The target is a GNAT superfamily acetyltransferase from Oceanotoga.

Target sequence: MIKVFKANLNNIDFICDLSESLNYKNVFDVENGVLIRVLDKNTVENNIDNFLIASVDDEFAGFLWYSWDYPYDMINNTVLYEDISDCVYSEQIGVSRKYKRCGIGRAFYEYLSALTGKNVLVYVNKEPEGNLASLNFHKSVGFKVVGIFEADEFVGIKGFKSYLLKK

Starting nanobody, numbered sequentially along the chain: QVQLQESGGGLVQAGGSLRLSCAASGIALIGTSIAWYRQTPGKQRERIAIILLTGKIEYVDSVKGRFTISRDDAKNTMYLQMNSLIPEDTAVYYCNLDYRQGFNLESFWGRGTQVTVSS

Backbone model:
């Protein structure tokens, strides 16, 4: 049984460990310029009120980190196809490989929408050749492309492009 | 070094008012989103008021109409005006500031100030 709930300080080690585990594996299998972040304890602790935890049969299986504001410096340089007001932003989602394809991602985004009463935004990398797994995942849970961000150089990457998705 | 310091807490009778202040140093409030949270013993910290970067203000239902969040950018200080206080408002109140550059989000917290509402 999948349960989603707000994180607390006791979940910090789980969040940090999972983010590290996923980053190591994903760098070689699915990455083309995707920002995959290993989350340190200070970052998680300072943002703990905006983390969600998923469990499957009382075993921790994933996290979602969200924020009330979006990255407006990126938004200001995004070609938008529709209105994005009154949304929250999905900072990062991590799902344990043991529980892959168990519907945890869908459960997270359904919980987040219910918790906040808001639609959800996320950027997924487009170029250089992007995170196709993340793009397909987000589309499968109901996100649609609502914009494209382009920069000549971004975080040390030339020709950076990212989809803005909304659910 | 970014520091947030709350003040203005204390003991107040039910029906009374308090104004909390949160002075920021090491960062300007301009260009950030600011919030107030509260925490009662044994419960998770709850965001009760926020001014988003767009300037939009939101409150949780339990404080709507009684509490007002505001900011004074010239004094680099945020405020929470708390009116019609009830014993259920007893909590430690924290100010919070979020600063973002690209995908990087830095979140800063004050140390908290106790508000106690006596019946």

All structures and effects on binding described here are computed estimates that have not been tested experimentally.

Round 1 makes the substitution Q101E in the binder's CDR3, and predicted binding is essentially unchanged. Glutamine and glutamate both only graze target D73, which may be why the added charge matters little. Binder R100 gains a hydrogen bond to the backbone of target Y70, but the starting design remains the parent.

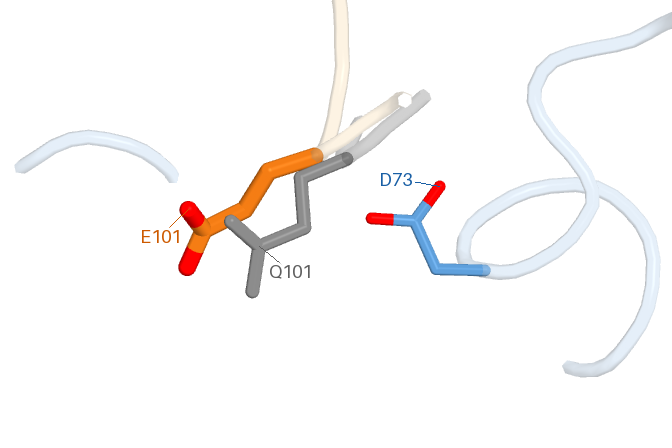
Q101E beside target D73, with the old side chain gray, the new one orange and the target blue. Throughout, dashed lines are the polar contacts of just the one model drawn; only those that persist from model to model count as bonds in the text.

With Y99K, also in CDR3, the round 2 design is far more likely to bind, by the model. Neither the aromatic tyrosine nor the positively charged lysine keeps a steady contact with the target, so the contacts do not explain the gain. This variant becomes the parent.

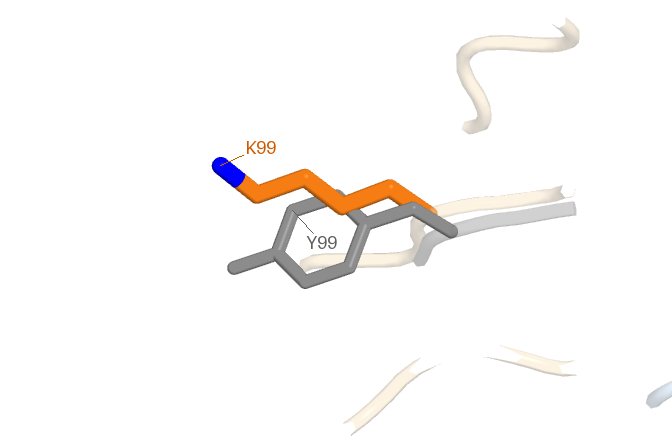
Y99K, with no target residue near enough to draw.

In round 3, S107G in CDR3 is predicted to impair binding greatly. Serine rests against the target's helical residue N46 and hydrogen-bonds to its backbone. Glycine bonds to N46 through its own backbone but loses the packing, while binder Q44 gains contact with target K6. The missing side chain and a more flexible loop may both contribute.

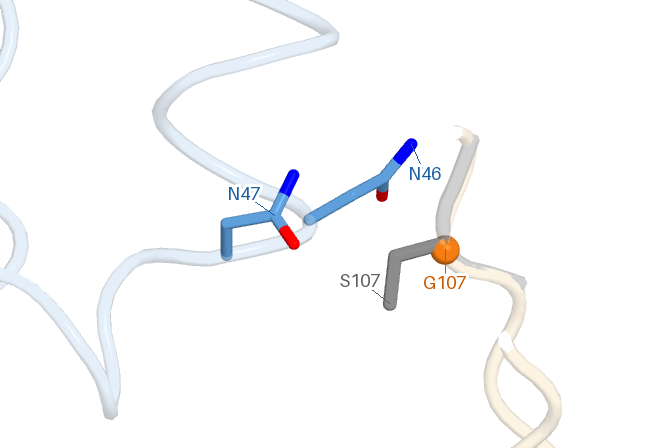
S107G with target N46 and N47.

Round 4 combines L53I in CDR2 with F103Y in CDR3 and ranks far lower than the parent. Binder L53 normally lies against target Y72 and makes a backbone hydrogen bond to D69, while binder F103 sits among target M74, Y123 and F154. The variant cannot be placed reliably. A hydroxyl may suit that largely nonpolar patch poorly, but isoleucine's altered branching could also be responsible.

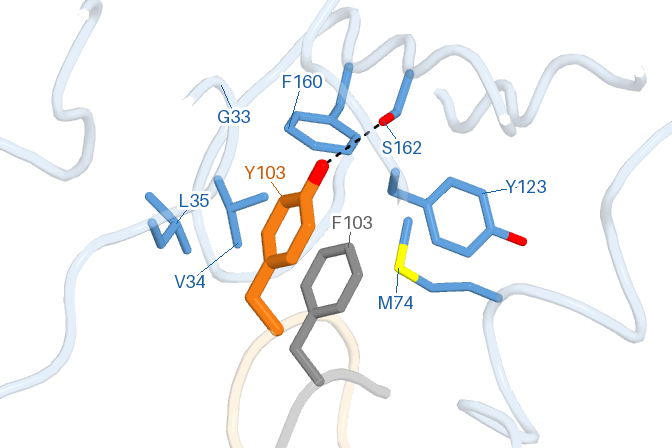
F103Y among target residues including L35, M74, Y123 and F160.

The predicted effect of T54V with R100A, in round 5, is strongly negative. In the parent, T54 touches target Y72. Binder R100 forms a salt bridge with target E91, hydrogen-bonds to S67 and the D69 backbone, and lies along Y70 and P71. Alanine has neither that reach nor that charge, although the variant's pose is uncertain and the two substitutions cannot be separated.

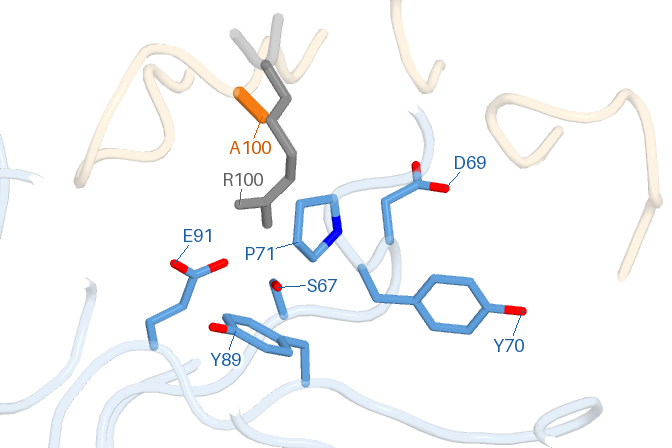
R100A laid onto the parent's pose, near target S67, D69, Y70, P71 and E91.

Round 6 introduces I30R in CDR1, and the design ranks far lower. Neither residue engages the target steadily. Elsewhere, binder R100 loses its hydrogen bond to the target D69 backbone and binder F103 gains contact with target L35, so the cost may arise indirectly through a shift in CDR3.

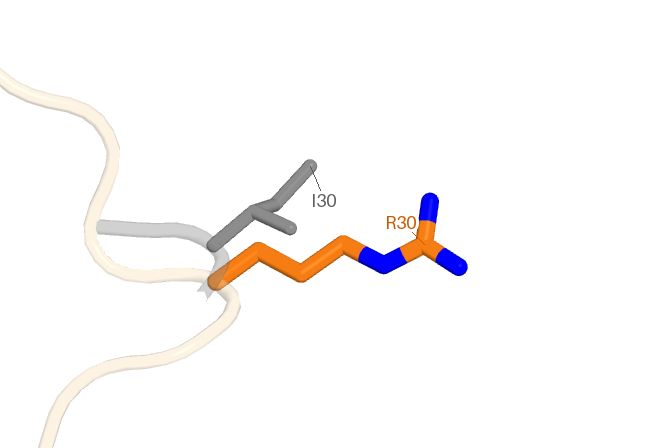
I30R, with no target residue within drawing range.

R100F and F103H together make the round 7 design much less likely to bind, by the model, and no dependable pose emerges. Phenylalanine cannot reproduce arginine's salt bridge to target E91, and histidine offers target M74, Y123 and F154 a smaller, more polar ring. Either change could matter.

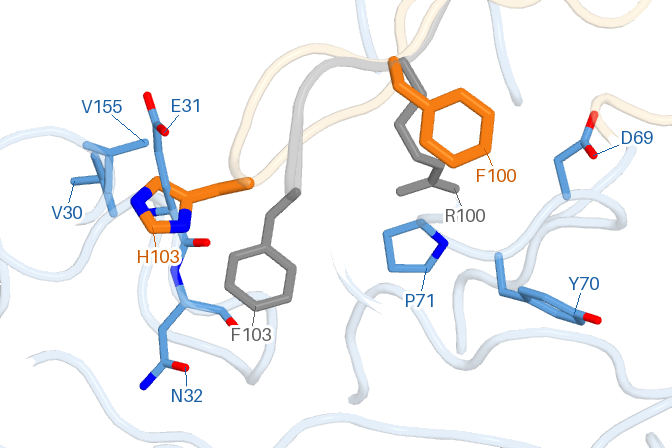
R100F and F103H overlaid on the parent's pose, with target residues including E31, D69, Y70 and P71.

Round 8 tests R100Q alone, which is predicted to impair binding severely. Glutamine can still form hydrogen bonds, but it is shorter than arginine and has no charge to pair with target E91. The modeled complex becomes uncertain, suggesting that polarity alone is insufficient here.

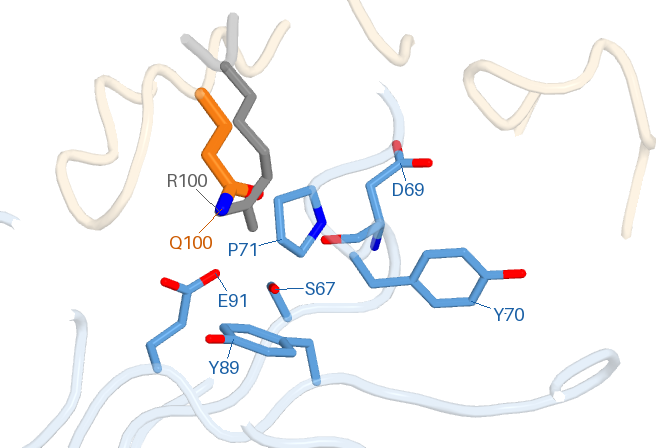
R100Q on the parent's pose, near target S67, D69, Y89 and E91.

For R100E in round 9, the predicted effect is strongly negative, and the binder has no reliable placement. In the parent's geometry, a carboxylate would face target E91 and D69. Repulsion is plausible, but neutral glutamine also fares badly, so losing arginine's contacts is the likelier common cause.

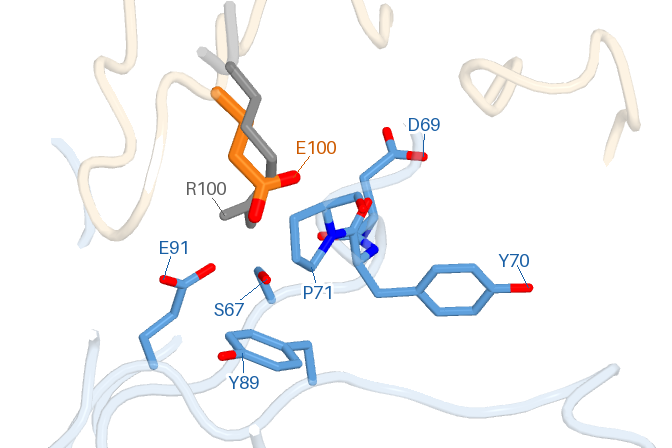
R100E superimposed on the parent's pose, near target S67, D69 and E91.

Round 10 makes S33H in CDR1 and ranks far lower. Histidine keeps serine's hydrogen bond to target D69 and also presses against that residue, while binder N104 gains a hydrogen bond to target R37. However, D69 loses its packing with binder L52 and its bond to the binder L53 backbone. The larger ring seems to crowd out these CDR2 contacts.

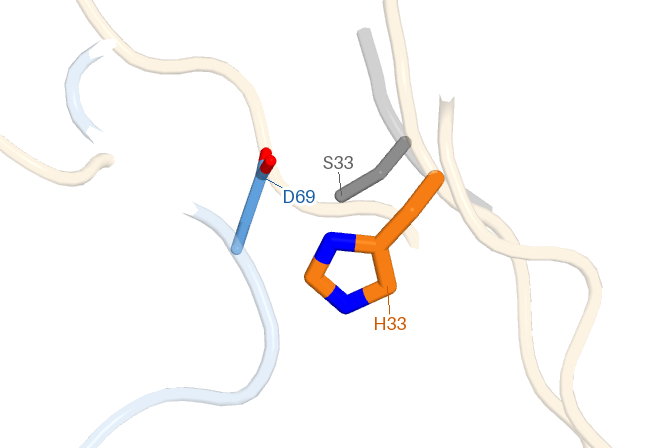
S33H beside target D69.

Pairing L52K with S107D in round 11 is predicted to impair binding greatly. The first puts a charge where leucine lies against target W68 and D69. The second replaces the hydroxyl bonded to the target N46 backbone with a carboxylate, which cannot donate a hydrogen bond. Both are plausible liabilities, and the uncertain structure does not distinguish them.

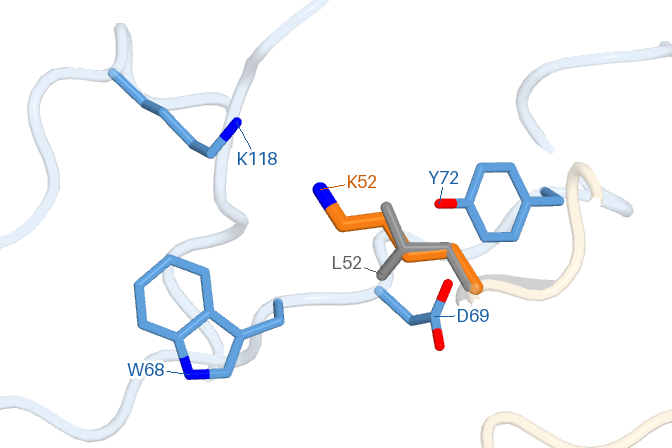
L52K laid onto the parent's pose, with target W68, D69, Y72 and K118.

In round 12, S33T with R100M ranks far below the parent. Threonine retains a hydroxyl that might bond to target D69. Methionine might still cover target Y70 and P71 but lacks arginine's polar tip. The pose is unresolved, and although the result fits the other R100 replacements, S33T may contribute.

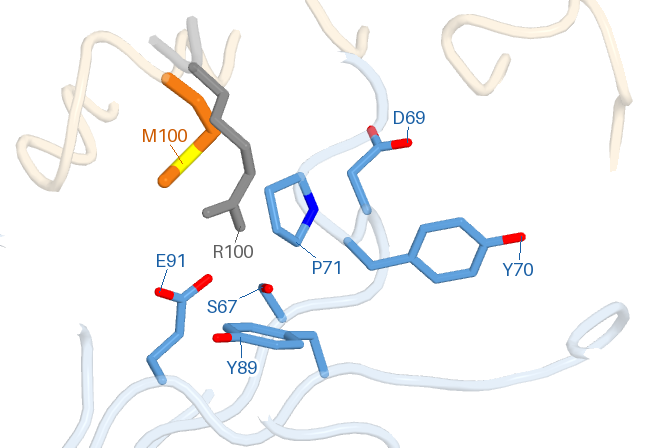
R100M on the parent's pose, near target D69, Y70, P71 and E91.

Round 13 joins E58Q to F103Y, with a large negative predicted effect. Binder E58, in CDR2, forms a salt bridge with target K118 but also lies near the like-charged D86, so glutamine would remove both an attraction and a repulsion. No trustworthy pose results. F103Y is shared with round 4, which makes it suspect without isolating it.

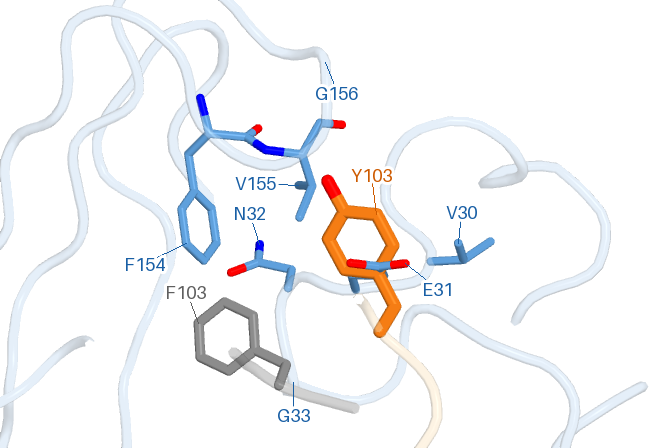
F103Y overlaid on the parent's pose, with target residues including E31, N32, F154 and V155.

L53P leaves the round 14 design less likely to bind, by the model. Proline touches target Y72 and D69 but lacks the amide hydrogen for leucine's backbone bond to D69, a probable source of the cost. Binder S33 gains packing against D69 as binder L52 loses it.

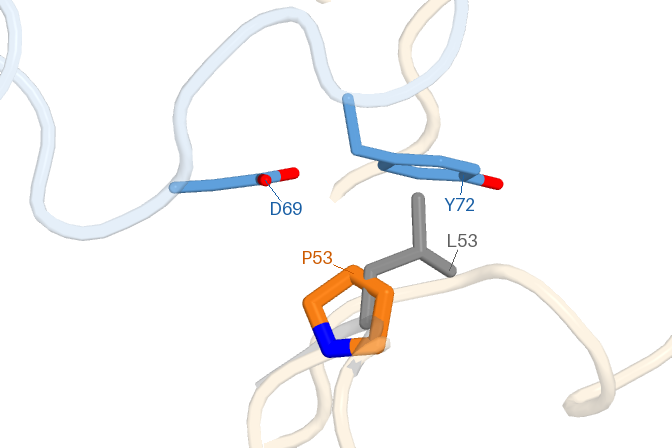
L53P with target D69 and Y72.

Round 15 combines E58Q with L105E and ranks much lower. Binder L105, in CDR3, only brushes target N47, W65, S67 and E91 in the parent. A carboxylate near W65 and E91 may be unfavorable, as may losing the bridge to target K118, but the variant's structure is too uncertain to say.

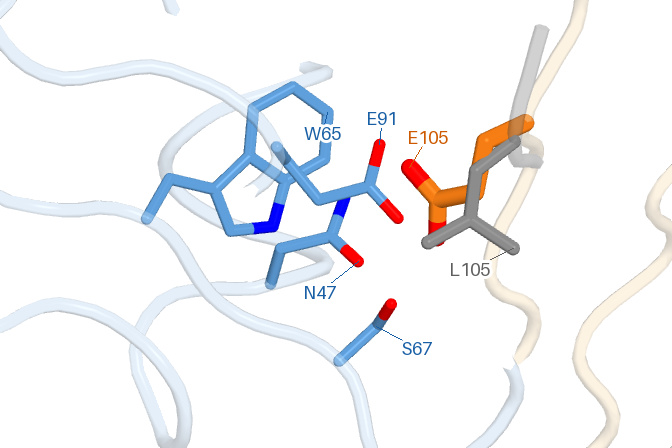
L105E laid onto the parent's pose, with target N47, W65, S67 and E91.

F103L and S107H, in round 16, are predicted to impair binding sharply. Leucine removes the aromatic ring beside target Y123 and F154, and histidine adds bulk where serine fits against target N46. With no reliable pose, neither can be singled out.

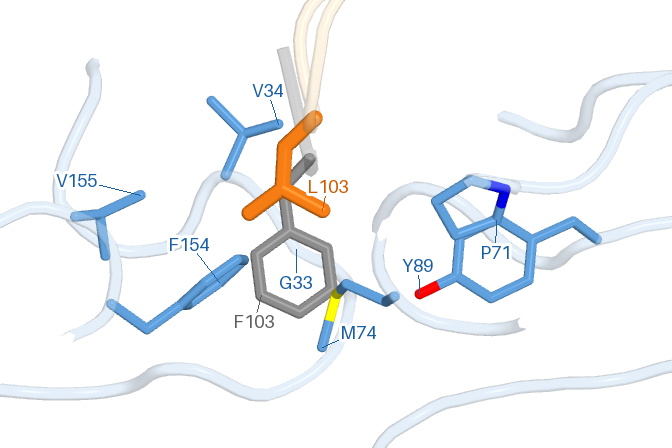
F103L among target residues including P71, M74, Y89 and F154.

Round 17 pairs I30R with D98N in CDR3, and the predicted effect is positive. Neither position contacts the target steadily before or after, though binder L53 gains packing against target D69. Since I30R alone ranks far lower on the same parent, D98N accounts for the recovery, at least alongside R30. Removing its charge may alter the loop's conformation, but the contacts do not establish why. Both substitutions are kept.

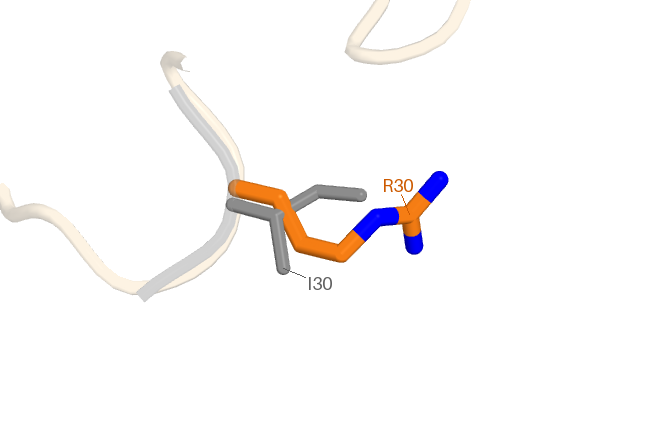
I30R, with no target residue close enough to show.

The best design carries I30R, D98N and Y99K. It ranks far higher than the starting nanobody, and its interface is modeled with confidence.

Final sequence: QVQLQESGGGLVQAGGSLRLSCAASGIALRGTSIAWYRQTPGKQRERIAIILLTGKIEYVDSVKGRFTISRDDAKNTMYLQMNSLIPEDTAVYYCNLNKRQGFNLESFWGRGTQVTVSS

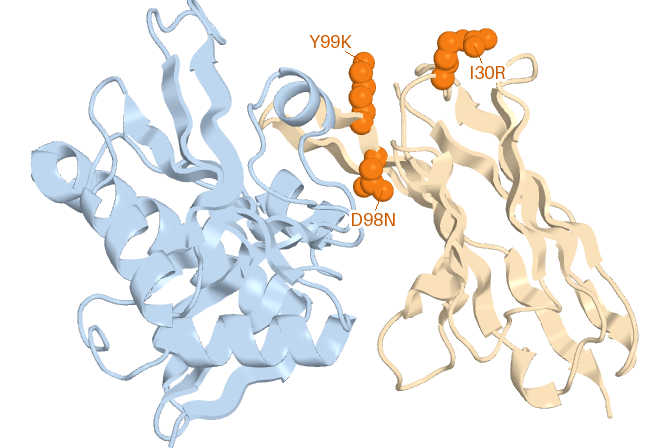
The final complex, with the target pale blue, the binder pale orange and the side chains changed by I30R, D98N and Y99K as orange spheres.

Against this target, the predictions most clearly favor arginine at binder position 100, where one long cationic side chain spans target S67, D69, Y70, P71 and E91. They also favor a small serine at 33 and a free backbone amide at 53, both bonding to target D69, and serine at 107 against target N46. Evidence from paired substitutions, which is less decisive, supports phenylalanine at 103 in the target's M74, Y123 and F154 patch, leucines at 52 and 105 beside target W68 and W65 respectively, and glutamate at 58 opposite target K118.

The changes to avoid, by the model, are replacing R100, adding bulk at 33, placing proline at 53 or glycine at 107, and introducing R30 without N98. The predicted gains come from keeping the contact residues intact and adjusting positions that do not steadily touch the target, with lysine at 99 and, in the company of R30, asparagine at 98.